# Minibinder variants against a bacterial phosphoesterase

The target was a bacterial phosphoesterase.

Target sequence: MRIGVISDTHIPARAKDIPGEILEAFKNVDMVVHAGDLEDLSVLDKLRASCPDVKAVRGNMDPAGSGGALPEKIVFKAGGFKFGVMHGYGAPNKLIEILTPVFKDDAVDVIIFGHSHAPFNEKKNGILFFNPGSATDKVFSPYNSYGIIEINDKIDARIVKI

Starting minibinder: SIYLEVFRFLRRHVRDDAAVLALYRRHQDDIDAIASIAYSLYRVGTPEVYRELLRVARRLAREHPDLGGDPESDLYRAIVLLEHALQ

The predicted pose of the binder on its target:
Amino acid sequence: MRIGVISDTHIPARAKDIPGEILEAFKNVDMVVHAGDLEDLSVLDKLRASCPDVKAVRGNMDPAGSGGALPEKIVFKAGGFKFGVMHGYGAPNKLIEILTPVFKDDAVDVIIFGHSHAPFNEKKNGILFFNPGSATDKVFSPYNSYGIIEINDKIDARIVKI
Amino acid sequence: SIYLEVFRFLRRHVRDDAAVLALYRRHQDDIDAIASIAYSLYRVGTPEVYRELLRVARRLAREHPDLGGDPESDLYRAIVLLEHALQ
């Protein structure tokens, strides 16, 4: 099972559109997770054109919509593992401290987040913390990126530079 | 936590400069709070709010030279962010 992970797209504020190589790569995944800060919800339609199973959470720059609102937090199972997703908040160096208690009662194996625009791929206290970086922002990120999480008997997560 | 307190406050008041100024004054000696406010307000704050936050952040950097001189610290990065926002 393969999950495409994208975050902090900031469309149209940071780019006109999702990079085409990401959309092409996501045609080969079973699920897409957007970790927040879409800004324009049409981003979801573009991701669904590549992969119909799209999960997304609300980031700090996303509208407080009604009726179709992005949830602030999701928990789901995939390939026998449990995933938590939340965008994150506060100062970048505090995100692990902030996110850990959010999922305390959910027994997650992986926490997917965004916010910092910085890629992060580290296991801490038995939990994989994964931030794909920003697909579009060149102001606060050293490079643009997305994530691929492969699930077999183990979770294998990697950052893909673009 | 201070991060949750700042987050919940700004979700309600981000467009209210007086409320934002009162928030940072309440936490003006807390590096983590000041950095969190700066990151939350980037691209949605006003020049007046950015100038006030930058003044406080620079004072904190003088009082904590190990953090103010460390490019990986949240304080250093908040100062860079605020300087960029005022350009």

All structures here were computed rather than measured, and each effect on binding reflects how a prediction model judged the interface.

## The binder's helices and target Y89 to N93

The first variant, L4S with L81V, was expected to bind about as well as the parent sequence. Binder L4, in helix 1, had only grazed target Y89, while L81, in helix 6, had rested against target F140. The variant could not be placed reliably, so contacts did not explain the tie, and neither mutation was kept.

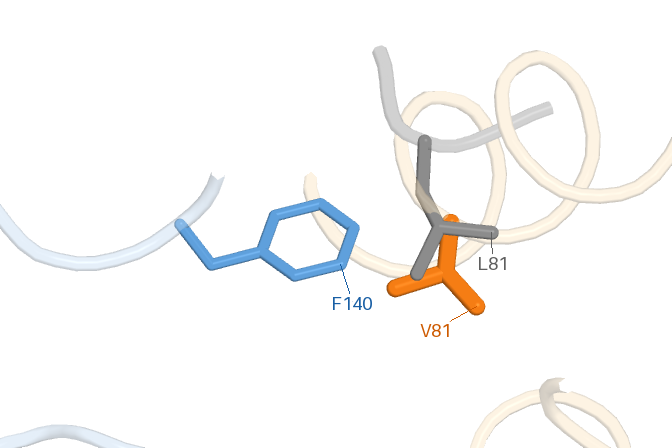
Binder L81V beside target F140, with the old side chain gray, the new one orange and the target blue. Dashes in these pictures mark polar contacts in a single prediction; the discussion ignores those that don't recur across predictions.

For Y39Q with D74Y, the prediction was weaker binding. Binder Y39, in helix 3, had packed against target P92. Binder D74, in helix 6, had sat against target A91 and N93, hydrogen bonding to the backbone and side chain of N93. Either loss could have mattered, but the variant had no trustworthy pose to inspect.

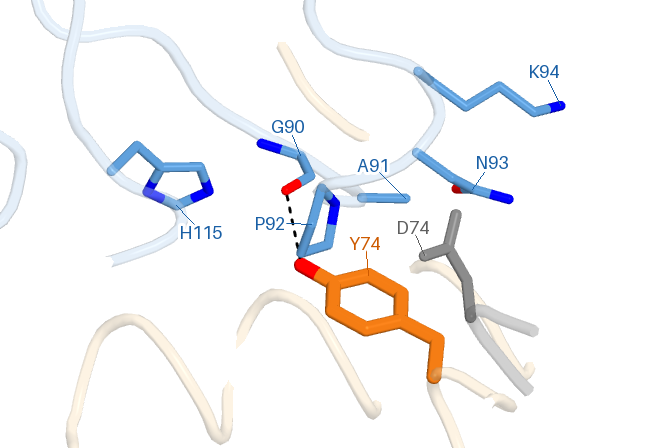
Binder D74Y with target G90 through K94 and H115.

Applied to this binder, F7L was predicted to be neutral. In helix 1, leucine preserved the phenylalanine's contact with target Y89 and also reached I98, suggesting that this packing did not require a ring. Elsewhere, binder R77 gained a hydrogen bond to target N93, and binder R11 no longer sat close to the similarly charged target R58. The parent sequence stayed unchanged.

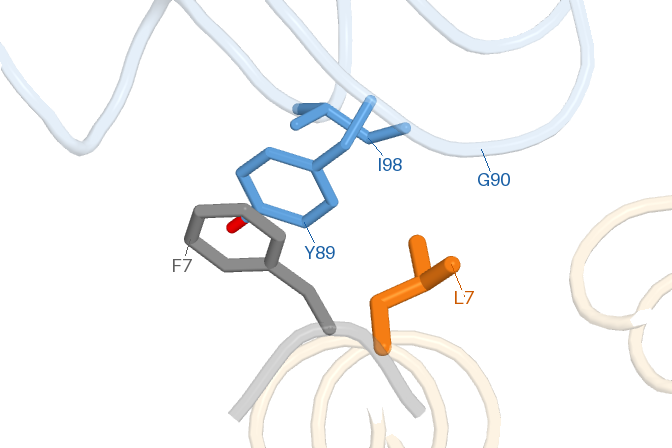
Binder F7L near target Y89, G90 and I98, with the old binder laid onto the new pose.

The likely effect of L4M with D74T was a drop in predicted binding. Threonine can hydrogen bond, but lacks the charge and reach that binder D74 had offered target N93. That seemed a bigger change than altering binder L4's light contact with target Y89, though the pose was uncertain and the mutations were not separated.

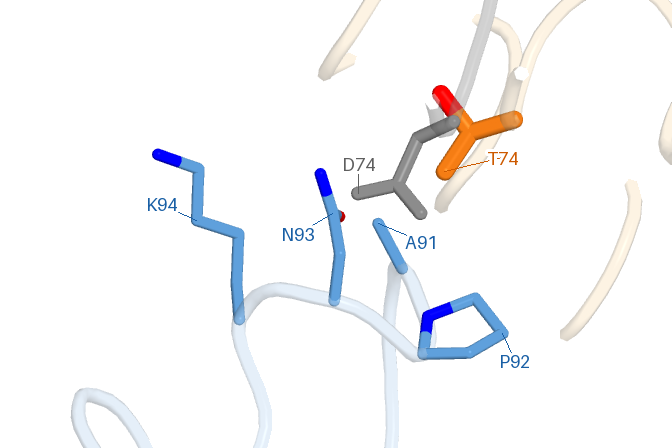
Binder D74T with target A91, P92, N93 and K94.

The Y39F and R43G variant was expected to bind more strongly, and it became the parent sequence. Binder F39 still packed against target P92 without the hydroxyl. Glycine at loop position 43 removed a positive charge next to target R14 and just brushed M61, while binder R77 gained a hydrogen bond to target N93. Relief of charge repulsion was a plausible reason, although neither mutation was tried alone.

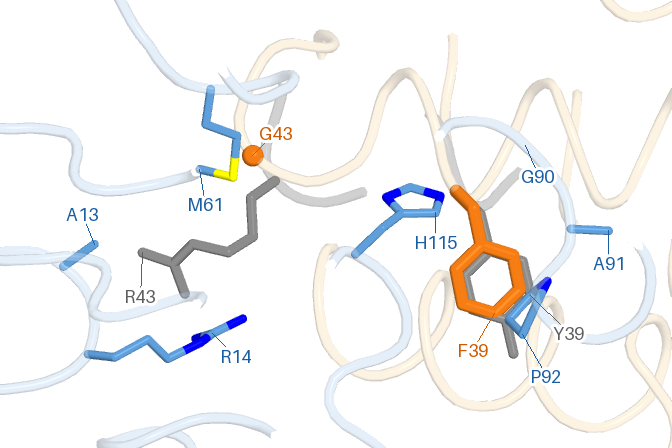
Binder Y39F and R43G among target residues including R14, M61 and P92.

With D74P and L81M, modelled binding was far worse than for the new parent sequence, and no dependable pose emerged. Proline cannot supply the side-chain hydrogen bonds that binder D74 had made to target N93, and it constrains the backbone. Replacing binder L81, which had lain against target F140, might have added to the cost.

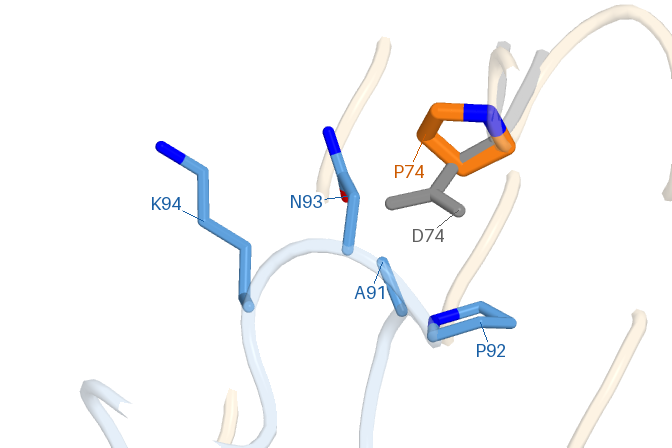
Binder D74P beside target A91 through K94.

Together, F7Y and S73H were predicted to make little difference, and were not carried forward. Binder Y7 stayed against target Y89 and added a hydrogen bond to target E72. Binder H73, in a loop, only skimmed target N93, as serine had. A new hydrogen bond often gains little, because both partners give up bonds to water.

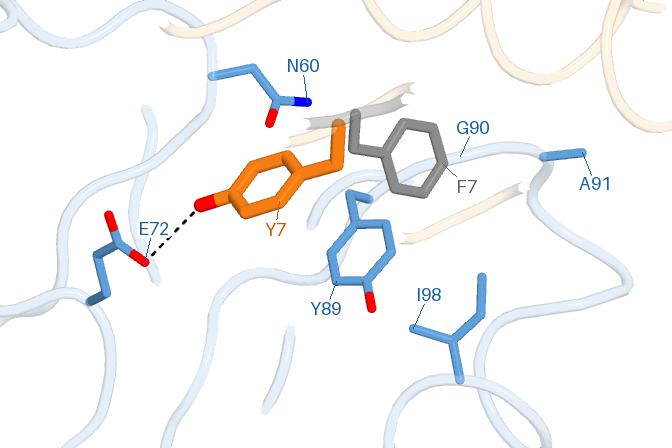
Binder F7Y with nearby target residues including E72, Y89 and I98.

The computed effect of D74Y with H84R was much weaker binding. These helix 6 mutations replaced the aspartate bonded to target N93 and put a charge where histidine had packed against the hydrophobic target V139 and F140. Both were plausible liabilities, but the new contacts could not be established.

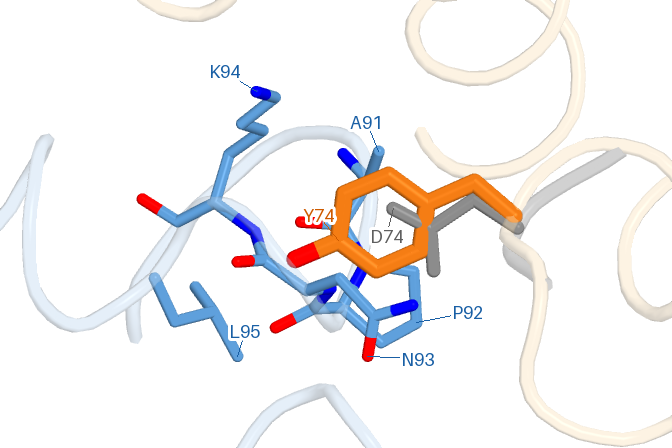
Binder D74Y near target A91 through L95, with the variant laid onto the earlier design's pose.

The R11H and D74L variant was expected to bind far more weakly than the parent sequence. Binder R11, in helix 1, had formed a salt bridge with target E72 despite lying near the positive R58. The shorter, mostly neutral histidine probably gave up that pairing, and leucine had no polar side chain to offer target N93. The pose was too uncertain to check either idea.

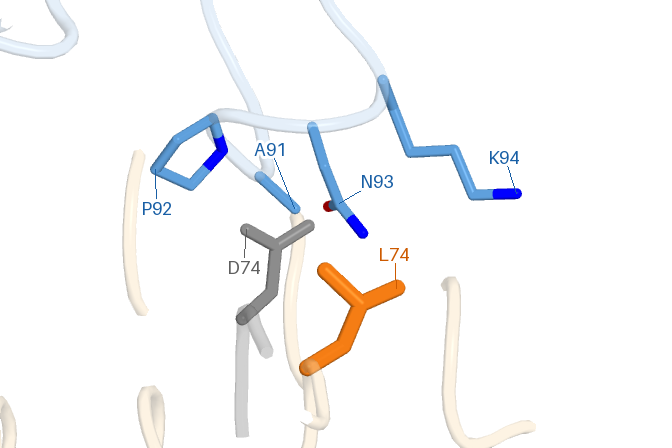
Binder D74L with target A91, P92, N93 and K94.

## Helix 3 and the backbone around target G90

For S36Y with R77Q, the prediction was a large loss of binding. The small binder S36 had fitted against target G90 and hydrogen bonded to the backbone of A91, while binder R77 had bonded to target N93. Tyrosine may have been too bulky so near the target's main chain, but no reliable structure supported this, and R77Q may have contributed.

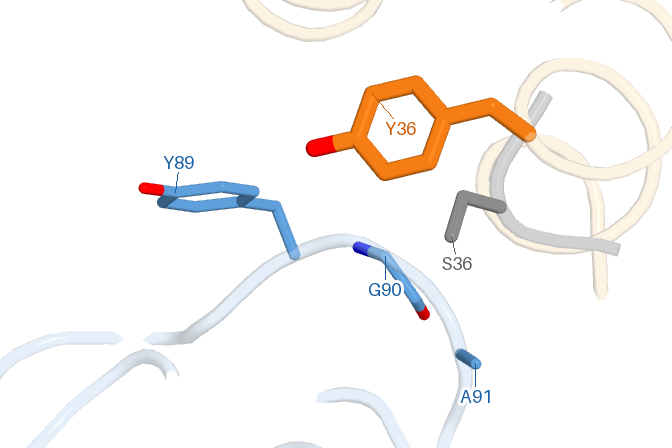
Binder S36Y beside target Y89, G90 and A91.

On its own, S40D was predicted to be highly beneficial, and it joined Y39F and R43G in the parent sequence. Binder S40, in helix 3, had hardly reached target G90, whereas aspartate hydrogen bonded to its backbone. Glycine leaves its main chain accessible, and a carboxylate is a good acceptor for a backbone NH, so the extra reach and charge probably explained the gain.

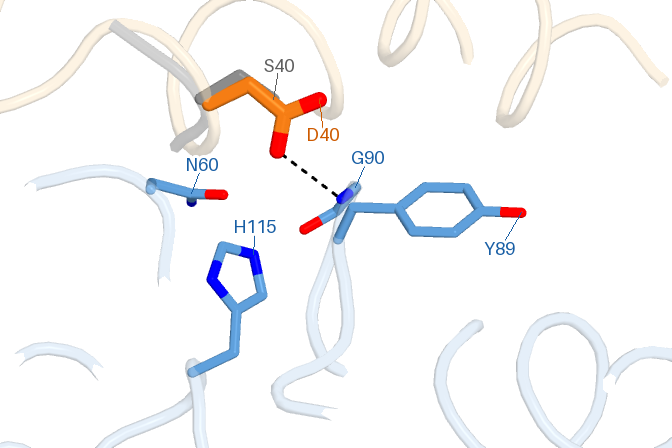
Binder S40D with target N60, Y89, G90 and H115.

## Along the target from Y89 to I98

The likely effect of Y3R with F39Y was a steep fall in predicted binding. Binder Y3, in helix 1, had packed against target Y89, K94 and I98. Arginine kept K94 and I98 and formed a salt bridge with target E97, but lost Y89. The restored binder Y39 touched target A91 as well as P92. Binder D32 also lost its salt bridge to target K94, and binder S36 its hydrogen bond to target A91, so the new contacts apparently fell short of replacing the old.

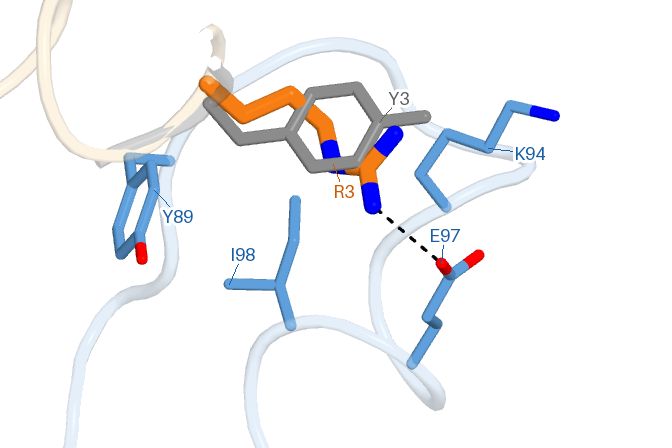
Binder Y3R among target Y89, K94, E97 and I98.

The Y3W variant was expected to bind more weakly than the parent sequence. Tryptophan lay against target K94, E97 and I98 but, like arginine, missed Y89. Binder R11 also stopped packing against target R58. Reaching Y89 seemed more useful at binder position 3 than having a larger ring.

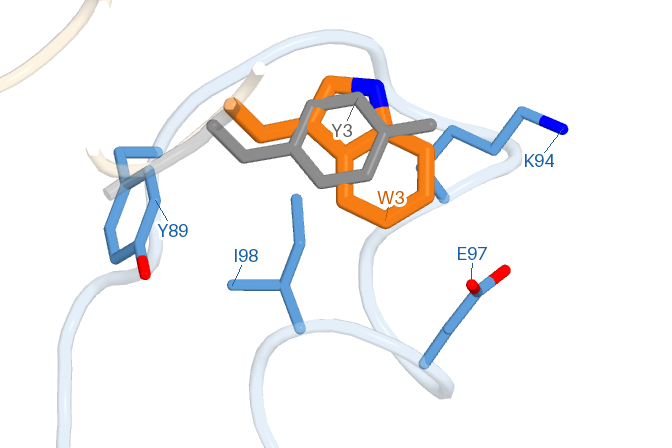
Binder Y3W among target Y89, K94, E97 and I98.

With S36H, modelled binding was far worse. Histidine retained the contact with target G90 and the hydrogen bond to the A91 backbone, and added packing against A91 and K94, so its own contacts did not explain the drop. However, binder Y3 lost target Y89. Taken with the S36Y variant, this suggested that bulk at position 36 disturbed the neighboring fit.

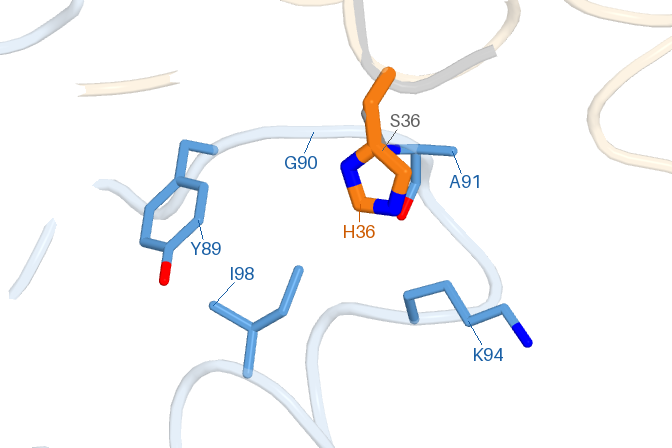
Binder S36H with target Y89, G90, A91, K94 and I98.

Applied alone, D74Y was predicted to be strongly detrimental. Tyrosine rested against target P92 and N93 but made none of aspartate's hydrogen bonds. Target N93 also lost its bonds to binder R77 and the backbone of binder E72. Aspartate thus appeared to organize a polar network, consistent with the decline in every variant that replaced it.

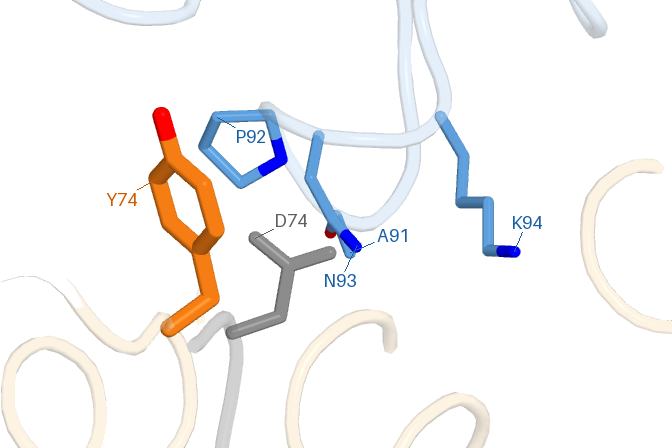
Binder D74Y beside target A91, P92, N93 and K94.

The computed effect of Y3E with D32L was stronger binding, and both were kept. Binder E3 held on to target Y89 and I98 but left K94, while L32, in helix 3, traded the salt bridge with target K94 for packing. Glutamate and lysine both have carbon stems that allow such contacts. Farther away, binder D40 gained a hydrogen bond to target H115, and binder F39 and Y42 reached target F140 and H10, respectively. Binder S36 lost its bond to target A91, and binder Y42 and H84 left target F140. The benefit could have come from this wider resettling and could not be assigned to either mutation.

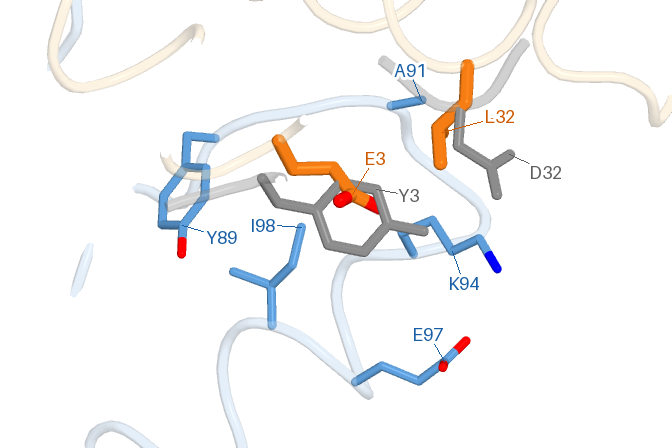
Binder Y3E and D32L with target Y89, A91, K94, E97 and I98.

## The whole interface

The best design carried Y3E, D32L, Y39F, S40D and R43G, and was predicted to bind far better than the start, with a confidently modelled interface.

Final sequence: SIELEVFRFLRRHVRDDAAVLALYRRHQDDILAIASIAFDLYGVGTPEVYRELLRVARRLAREHPDLGGDPESDLYRAIVLLEHALQ

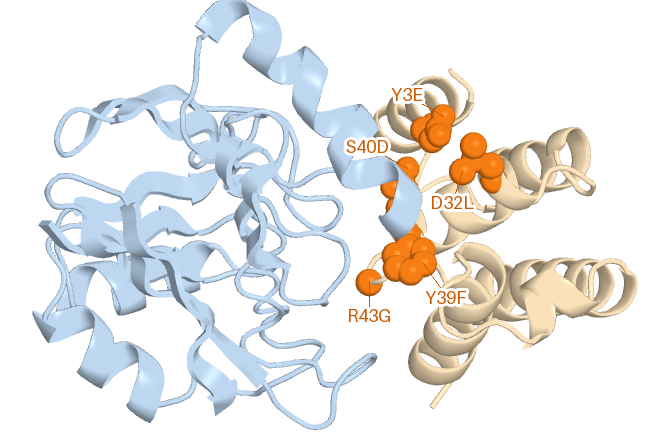
The final complex, with the target pale blue, the binder pale orange and side chains that differ from the start as orange spheres.

The predictions most clearly favored aspartates facing the target's G90 to N93 stretch: binder D40 for the G90 backbone and nearby H115, and binder D74 for N93, supported by binder R77 and the binder's E72 backbone. Binder position 36 did best as a small serine. At position 3, the favored side chains reached target Y89 and I98, while position 7 tolerated phenylalanine, leucine or tyrosine.

Around that core, the favored design set hydrophobic binder L32 against target K94, F39 against target P92 and F140, V44 against target M61, and V80 and L81 against target F140. Binder R11 paired with target E72, and binder Y42 and H84 hydrogen bonded to target D137, though these roles were not tested in isolation.

The predictions argued against replacing binder D74, enlarging S36 or pulling position 3 away from target Y89, and, more tentatively, against a positive charge at binder position 43 beside target R14.